We start with an 84-residue minibinder that lays two of its strands against strands of its target, an XtrA/YqaO family protein from Bacillales. Everything we will see, structures and binding effects alike, is computed rather than measured.

Here is the target: MRAKELEINIEDMSIKKELELGKVLVVILDGNQRKAKCVEAVEHGFTIIETAKGKATKIKFEEGELF

And here is the starting design: GKPVSALFKFIYLDGKIKPKVFVNGKEDETLTKNLEKAIEEAEKSGSATVRLPLPKGITVEVEIEVKEEDGDTTTTIRIRAIAQ

In silico complex, binder last:
């Protein structure tokens, strides 16, 4: 699973995440569900976050390879 | 040259999406504002695209699409990194 759950501080809706050298990270914090997830952006393609009714509902990926 | 590290944070709360962009551990207020404006534009017009330049010739492209049906809002945020 690419998305990794993060602990959130409910009182201020904060998260703690250590940066990774040479990587682009995407953190999604859903205050209504009180959930946070972190994914690494895919190297050749899209990292996709969908919401519905104010909730983060899906994380999807579209990838290609270098020829 | 050091590798570039970036973090794109999206906070979903009360029907709003608030972004923050960090480059090498520090919030970049310009990139954050530009992404925020793109989200606002997509909310008004249905879509927006923004390109966020990072160091070392890397550009992050963010595409935002907002659809409304019968009072329900669906937002899709697509993120890709492009190296030069």
């Amino acid at each position: 699973m690419r998305a990794k759950e993060l602990e959130i501080n409910i009182e201020d809706m904060s998260i703690k995440k250590e940066l990774e050298l040479g990587k682009v990270l995407v953190v999604i914090l859903d205050g209504n569900q009180r959930k946070a997830k972190c994914v690494e952006a895919v190297e050749h393609g899209f990292t996709i976050i969908e919401t519905a009714k104010g909730k983060a509902t899906k994380i999807k990926f579209e990838e290609g390879e270098l020829f | 040259g050091k590798p570039v590290s970036a973090l794109f944070k999206f906070i979903y709360l009360d029907g709003k999406i608030k972004p923050k962009v960090f480059v090498n551990g520090k919030e970049d207020e310009t990139l954050t504002k530009n992404l925020e404006k793109a989200i606002e534009e997509a909310e008004k017009s249905g879509s927006a695209t923004v390109r966020l330049p990072l160091p070392k010739g890397i550009t992050v492209e963010v595409e935002i699409e907002v659809k409304e049906e019968d009072g329900d809002t669906t937002t899709t945020i697509r993120i890709r990194a492009i190296a030069q």

The binder's first strand pairs, backbone to backbone, with the target from K23 to G31, placing binder side chains such as F8, F10 and Y12 on a largely hydrophobic surface. Its fifth strand pairs with the target from T47 to K53. There, binder I79 rests on target V26, and binder R78 lies across target F46 and I48 and reaches E62. Each trial makes one swap in the best binder so far, which we will call the working design.

Our first trial is I79H, and it is predicted to diminish binding. Isoleucine sits in the fifth strand, with its side chain against target V26 and its backbone hydrogen-bonded to target T47. With histidine, the binder cannot be placed reliably, so we have no new contacts to inspect. A polar ring is plausibly a poor partner for that valine. We keep the isoleucine.

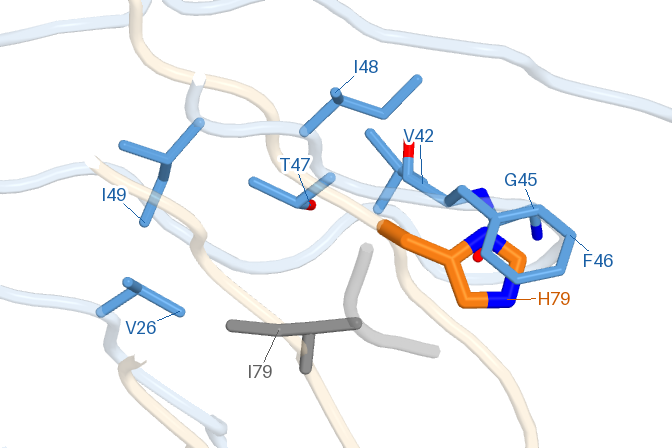
I79H laid onto the earlier design's pose near target V26, T47 and I49, with the old side chain gray, the new one orange and target residues blue. Only one of the repeated predictions is pictured each time, with dashes for its possible hydrogen bonds; some don't hold up in repeat predictions, and the text doesn't count them.

Two places along, A81V scores far above the starting design. Alanine only grazes target E43, whereas valine settles against target V24. The added methyl groups probably extend the hydrophobic interface, and a branched side chain like this also suits a strand. Elsewhere, binder Y12 trades its contact with target I49 for a hydrogen bond to T51, binder T75 loses one of its bonds to that threonine, and binder D72 gains a salt bridge to target K53. This becomes the working design.

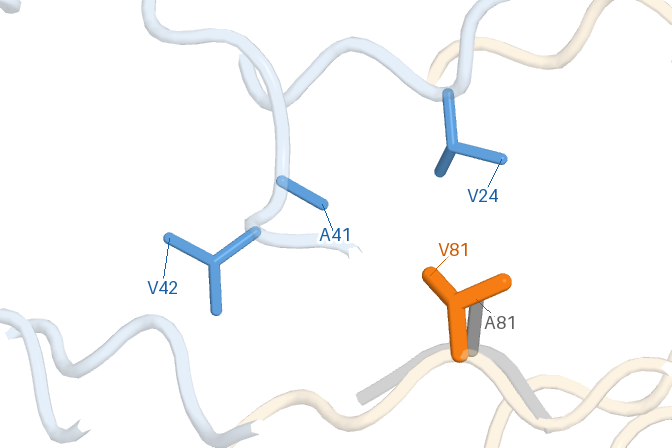
A81V, with target V24, A41 and V42.

In the loop before the first strand, S5Y is computed to be unfavorable. Serine hydrogen-bonds to the target backbone at E20 and G22; tyrosine instead leans on target L19 and L21. Meanwhile binder A6 loses target V24, and binder L7 loses target K17. The cost may come less from the missing hydrogen bonds than from a bulky ring disturbing the start of the strand. Serine stays.

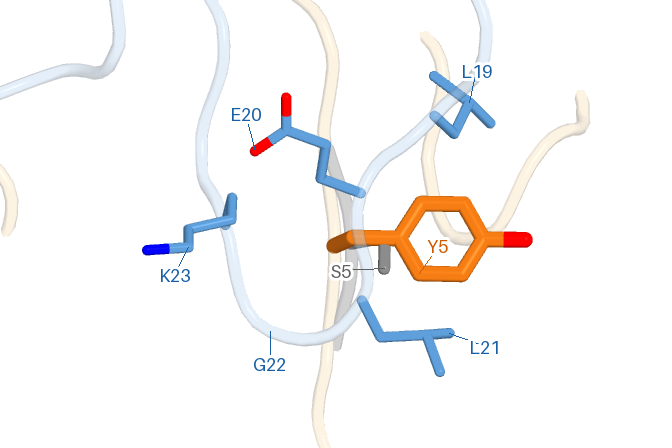
S5Y beside the target stretch from L19 to K23.

Next door, V4K scores level with the working design. Here valine only brushes target G22 and K23. Lysine makes a backbone hydrogen bond with G22, but binder P3 loses touch with that glycine, and binder S5 loses its bonds to the target backbone. The loop seems able to exchange contacts at little cost, and we leave it as it was.

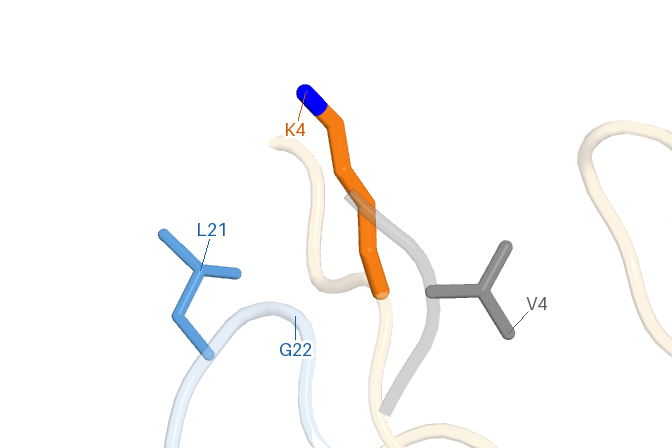
V4K, with target L21 and G22.

Over on the fifth strand, D72E is computed to be neutral. Aspartate both touches target K53 and forms a salt bridge with it, while the longer glutamate keeps only the touch. That suggests this particular charge pair contributes little. We stay with aspartate.

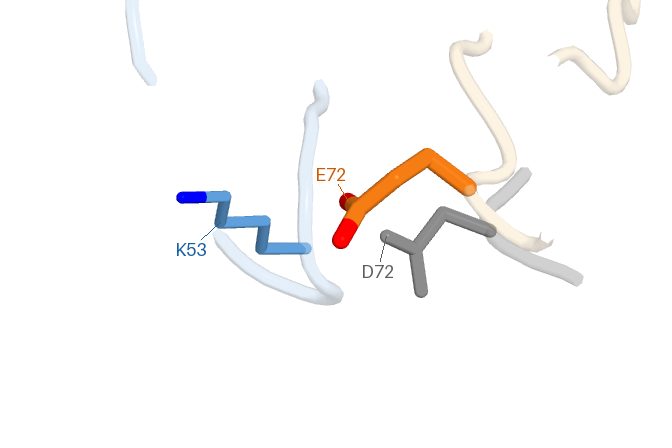
D72E next to target K53.

The trial of D14A leaves predicted binding about where it was. This position lies in the loop after the first strand, and either side chain only skims target N32. There is apparently little interaction to lose by removing the charge, and the swap is not carried forward.

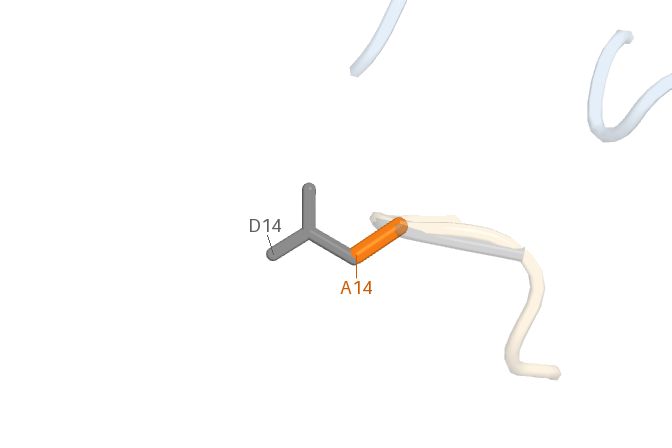
D14A, with no target residue near enough to be drawn.

Within the first strand, F10Y makes no real difference to the score. Both rings lie on target V26 and I49, and the backbone pairing with target V27 and L29 persists. The ring seems to do the packing, with the added hydroxyl simply tolerated. Phenylalanine remains.

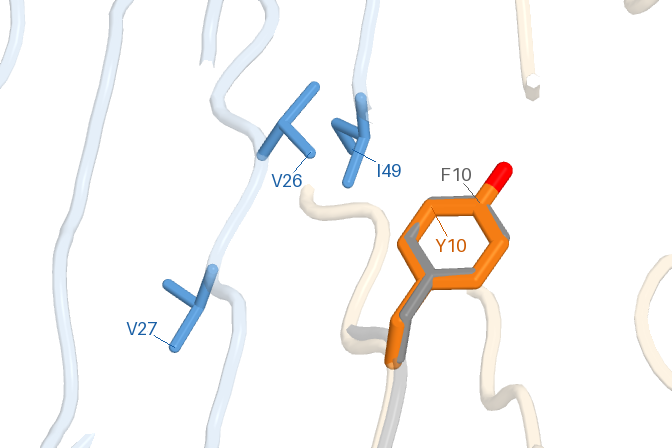
F10Y among target V26, V27 and I49.

At the end of that strand, L13F ties with the working design. Leucine touches target G31, and phenylalanine does the same without finding another partner for its larger surface. The salt bridge from binder D72 to target K53 drops out, again with no evident penalty. We keep leucine.

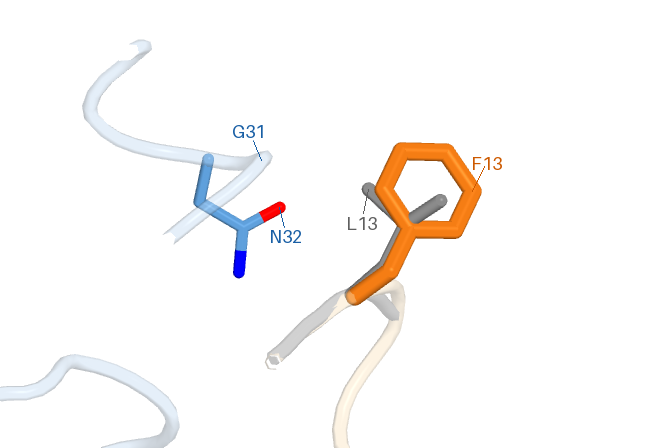
L13F, with target G31 and N32.

Now take F8L, which is predicted neither to boost nor to diminish binding. Leucine preserves the first strand's backbone bonds to target L25 and V27 but gives up the ring's contact with target V24. Binder V60 now meets that valine, which may make up the difference. The working design retains F8.

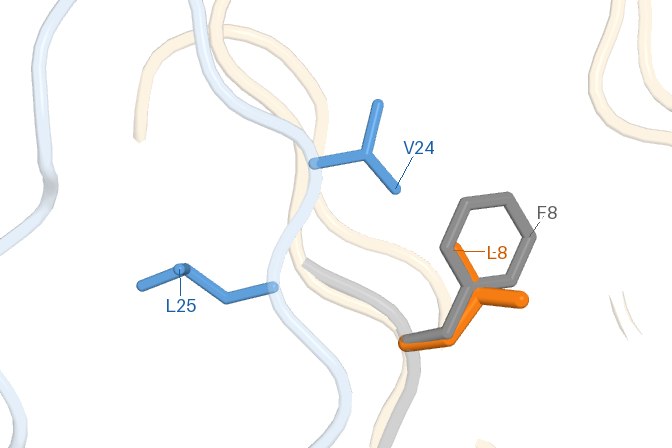
F8L beside target V24 and L25.

Shortening a fifth-strand side chain with I77V gives about the same score. Either residue holds target I49 through backbone hydrogen bonding, which does not need the extra carbon. Around it, binder Y12 returns to target I49 and releases T51, binder T75 regains a bond to that threonine, and binder D72 loses its salt bridge. These reverse the side effects of A81V, hinting that its benefit lies in the valine itself. I77 stays.

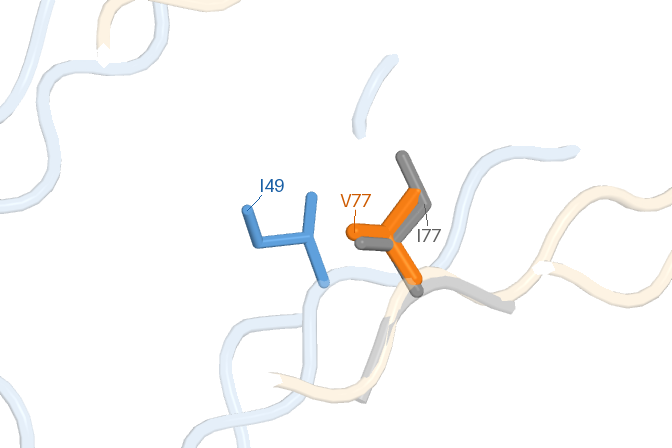
I77V, with target I49.

Where the first strand begins, A6L is neutral by the score. Alanine and leucine both pair with the backbone of target K23 and L25, and both touch V24. So the larger side chain adds no new partner, while binder P3 slips off target G22 and binder L7 off target K17. We continue with alanine.

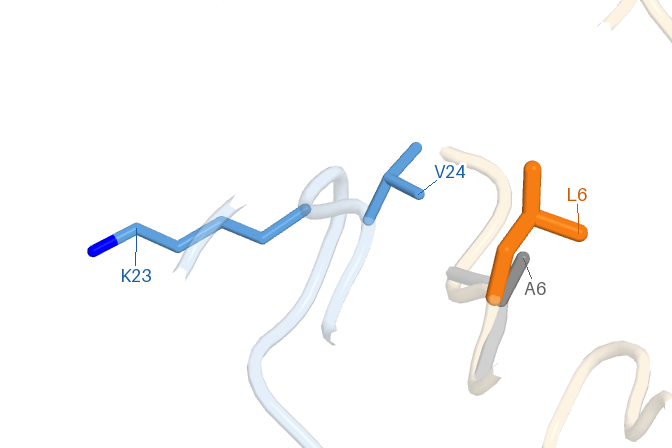
A6L next to target K23 and V24.

Back in the preceding loop, V4A has no appreciable effect on predicted binding. Alanine, like valine, hardly reaches target G22 and K23, although binder A6 does lose its contact with target V24. With valine, lysine and alanine all scoring alike, this side chain appears to matter little. We leave valine in place.

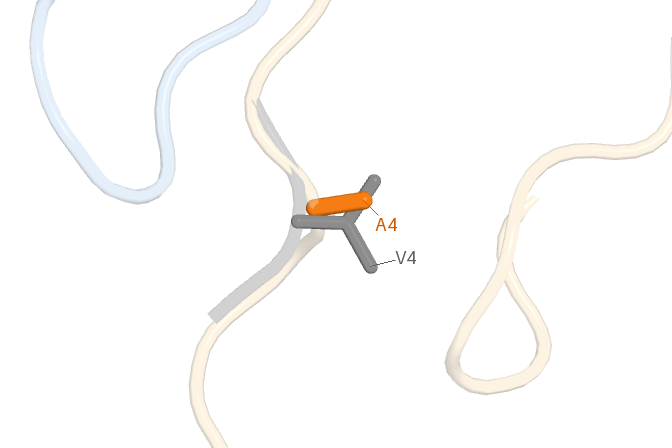
V4A, with no target residue close enough to show.

Our next trial, R78Q, is far inferior by the score. From the fifth strand, arginine lies over target F46 and I48 and forms a salt bridge with E62. Glutamine, shorter and uncharged, keeps only I48. Binder Y12 also loses its hydrogen bond to target T51, but that happened harmlessly with I77V. The likely cause is therefore the lost aromatic contact, the lost charge pair or both; this swap cannot separate them. We hold on to arginine.

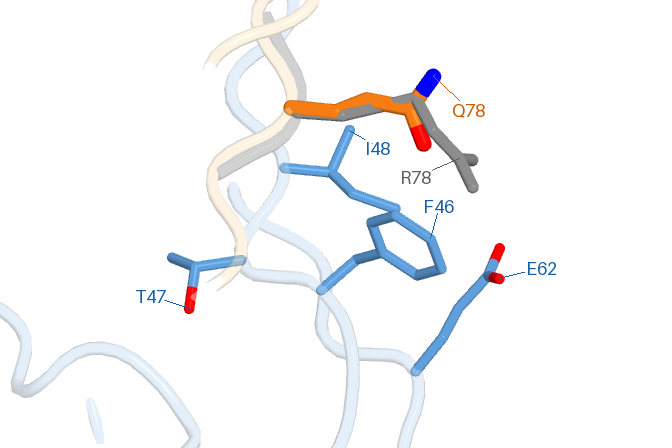
R78Q, with target F46, T47, I48 and E62.

Near the end of the same strand, A83R is predicted to boost binding. Alanine has no lasting contact with the target, while arginine reaches target E43, rests against it and forms a salt bridge. A long, positive side chain seems to recruit an acidic group that alanine leaves unused. R83 joins V81 in the working design.

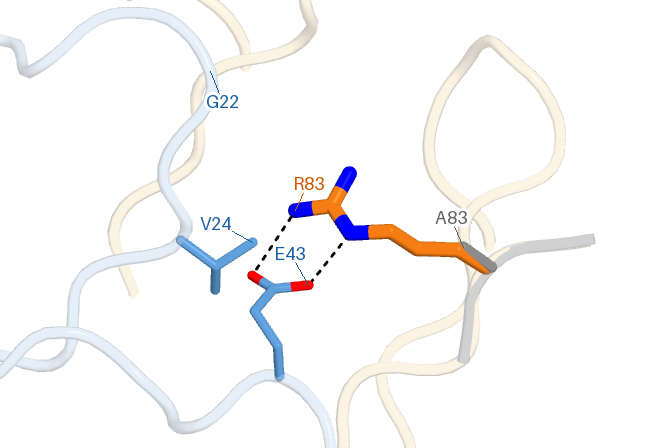
A83R, with target G22, V24 and E43.

Returning to the first strand, Y12I is superior by the score. Tyrosine lies against target I28 and T51. Isoleucine meets target A56 instead and preserves the backbone bonds to L29 and G31, while farther off, binder S5 picks up target L19. A compact, strand-favoring hydrophobic residue may fit this spot better than a long ring with a polar tip. We carry I12 forward.

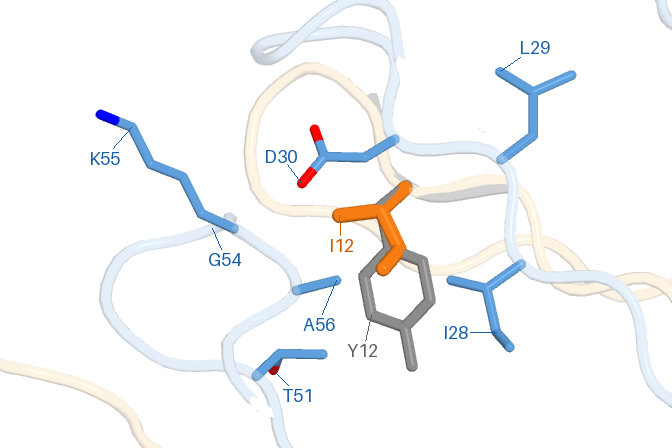
Y12I among target I28, L29, T51 and A56.

With A6Y, the score is essentially unchanged. Tyrosine keeps alanine's backbone pairing with target K23 and L25 and its contact with V24. Around target G22, binder V4 and R83 gain hydrogen bonds as binder P3 loses contact, and binder S5 trades its bonds to the target backbone for a contact with L21. These shifts may simply cancel, and we do not adopt the swap.

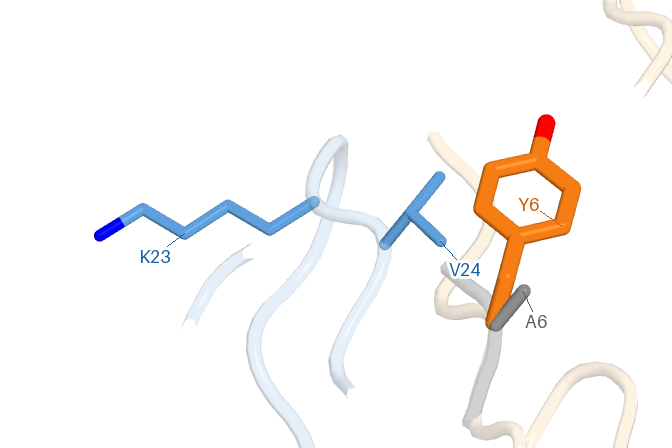
A6Y beside target K23 and V24.

Farther along the first strand, I11S scores on a par with the working design. Both residues make only glancing contact with target L29, which may be why a small polar side chain is tolerated. Binder R83 gains a hydrogen bond to the backbone of target G22, and binder S5 loses target L19. Isoleucine stays.

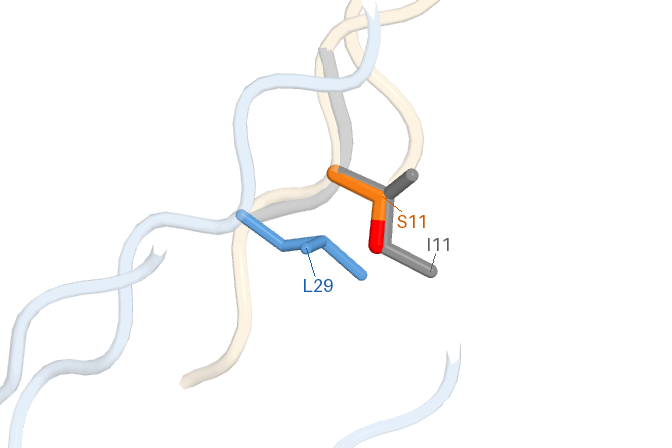
I11S, with target L29.

The best design of the series, then, carries A81V+A83R+Y12I. It scores far above the start, and its interface is predicted with confidence.

Here is its sequence: GKPVSALFKFIILDGKIKPKVFVNGKEDETLTKNLEKAIEEAEKSGSATVRLPLPKGITVEVEIEVKEEDGDTTTTIRIRVIRQ

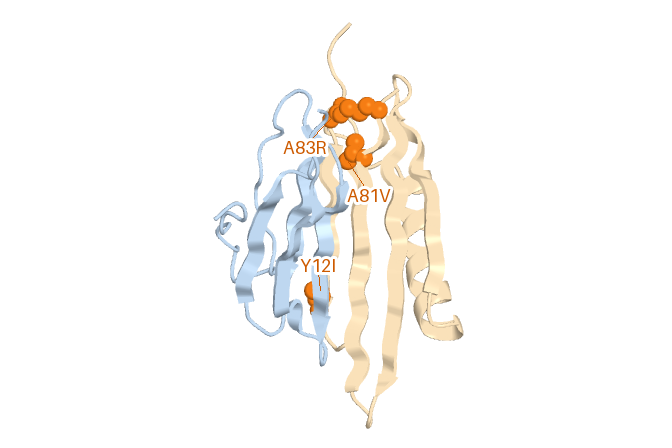
The whole final complex, with the target pale blue, the binder pale orange and the side chains of A81V+A83R+Y12I as orange spheres.

So what does this target want from a binder? The predictions favor two paired strands, held by the backbones of binder positions 6, 8, 10 and 12 on one side and 73, 75, 77 and 79 on the other. On that frame they favor hydrophobic side chains: valine at 81 against target V24, isoleucine at 79 against target V26, and isoleucine at 12 against target A56, with either phenylalanine or tyrosine at 10. They also favor arginine at binder position 78, for target F46 and E62, and at 83, for target E43.

The swaps tried at binder positions 4, 6, 8, 11, 13, 14, 72 and 77 make little difference, so there is some freedom there. What the predictions advise against is a bulky ring in place of the binder's serine at 5, a polar ring at 79 and, above all, giving up the long, positively charged side chain at 78.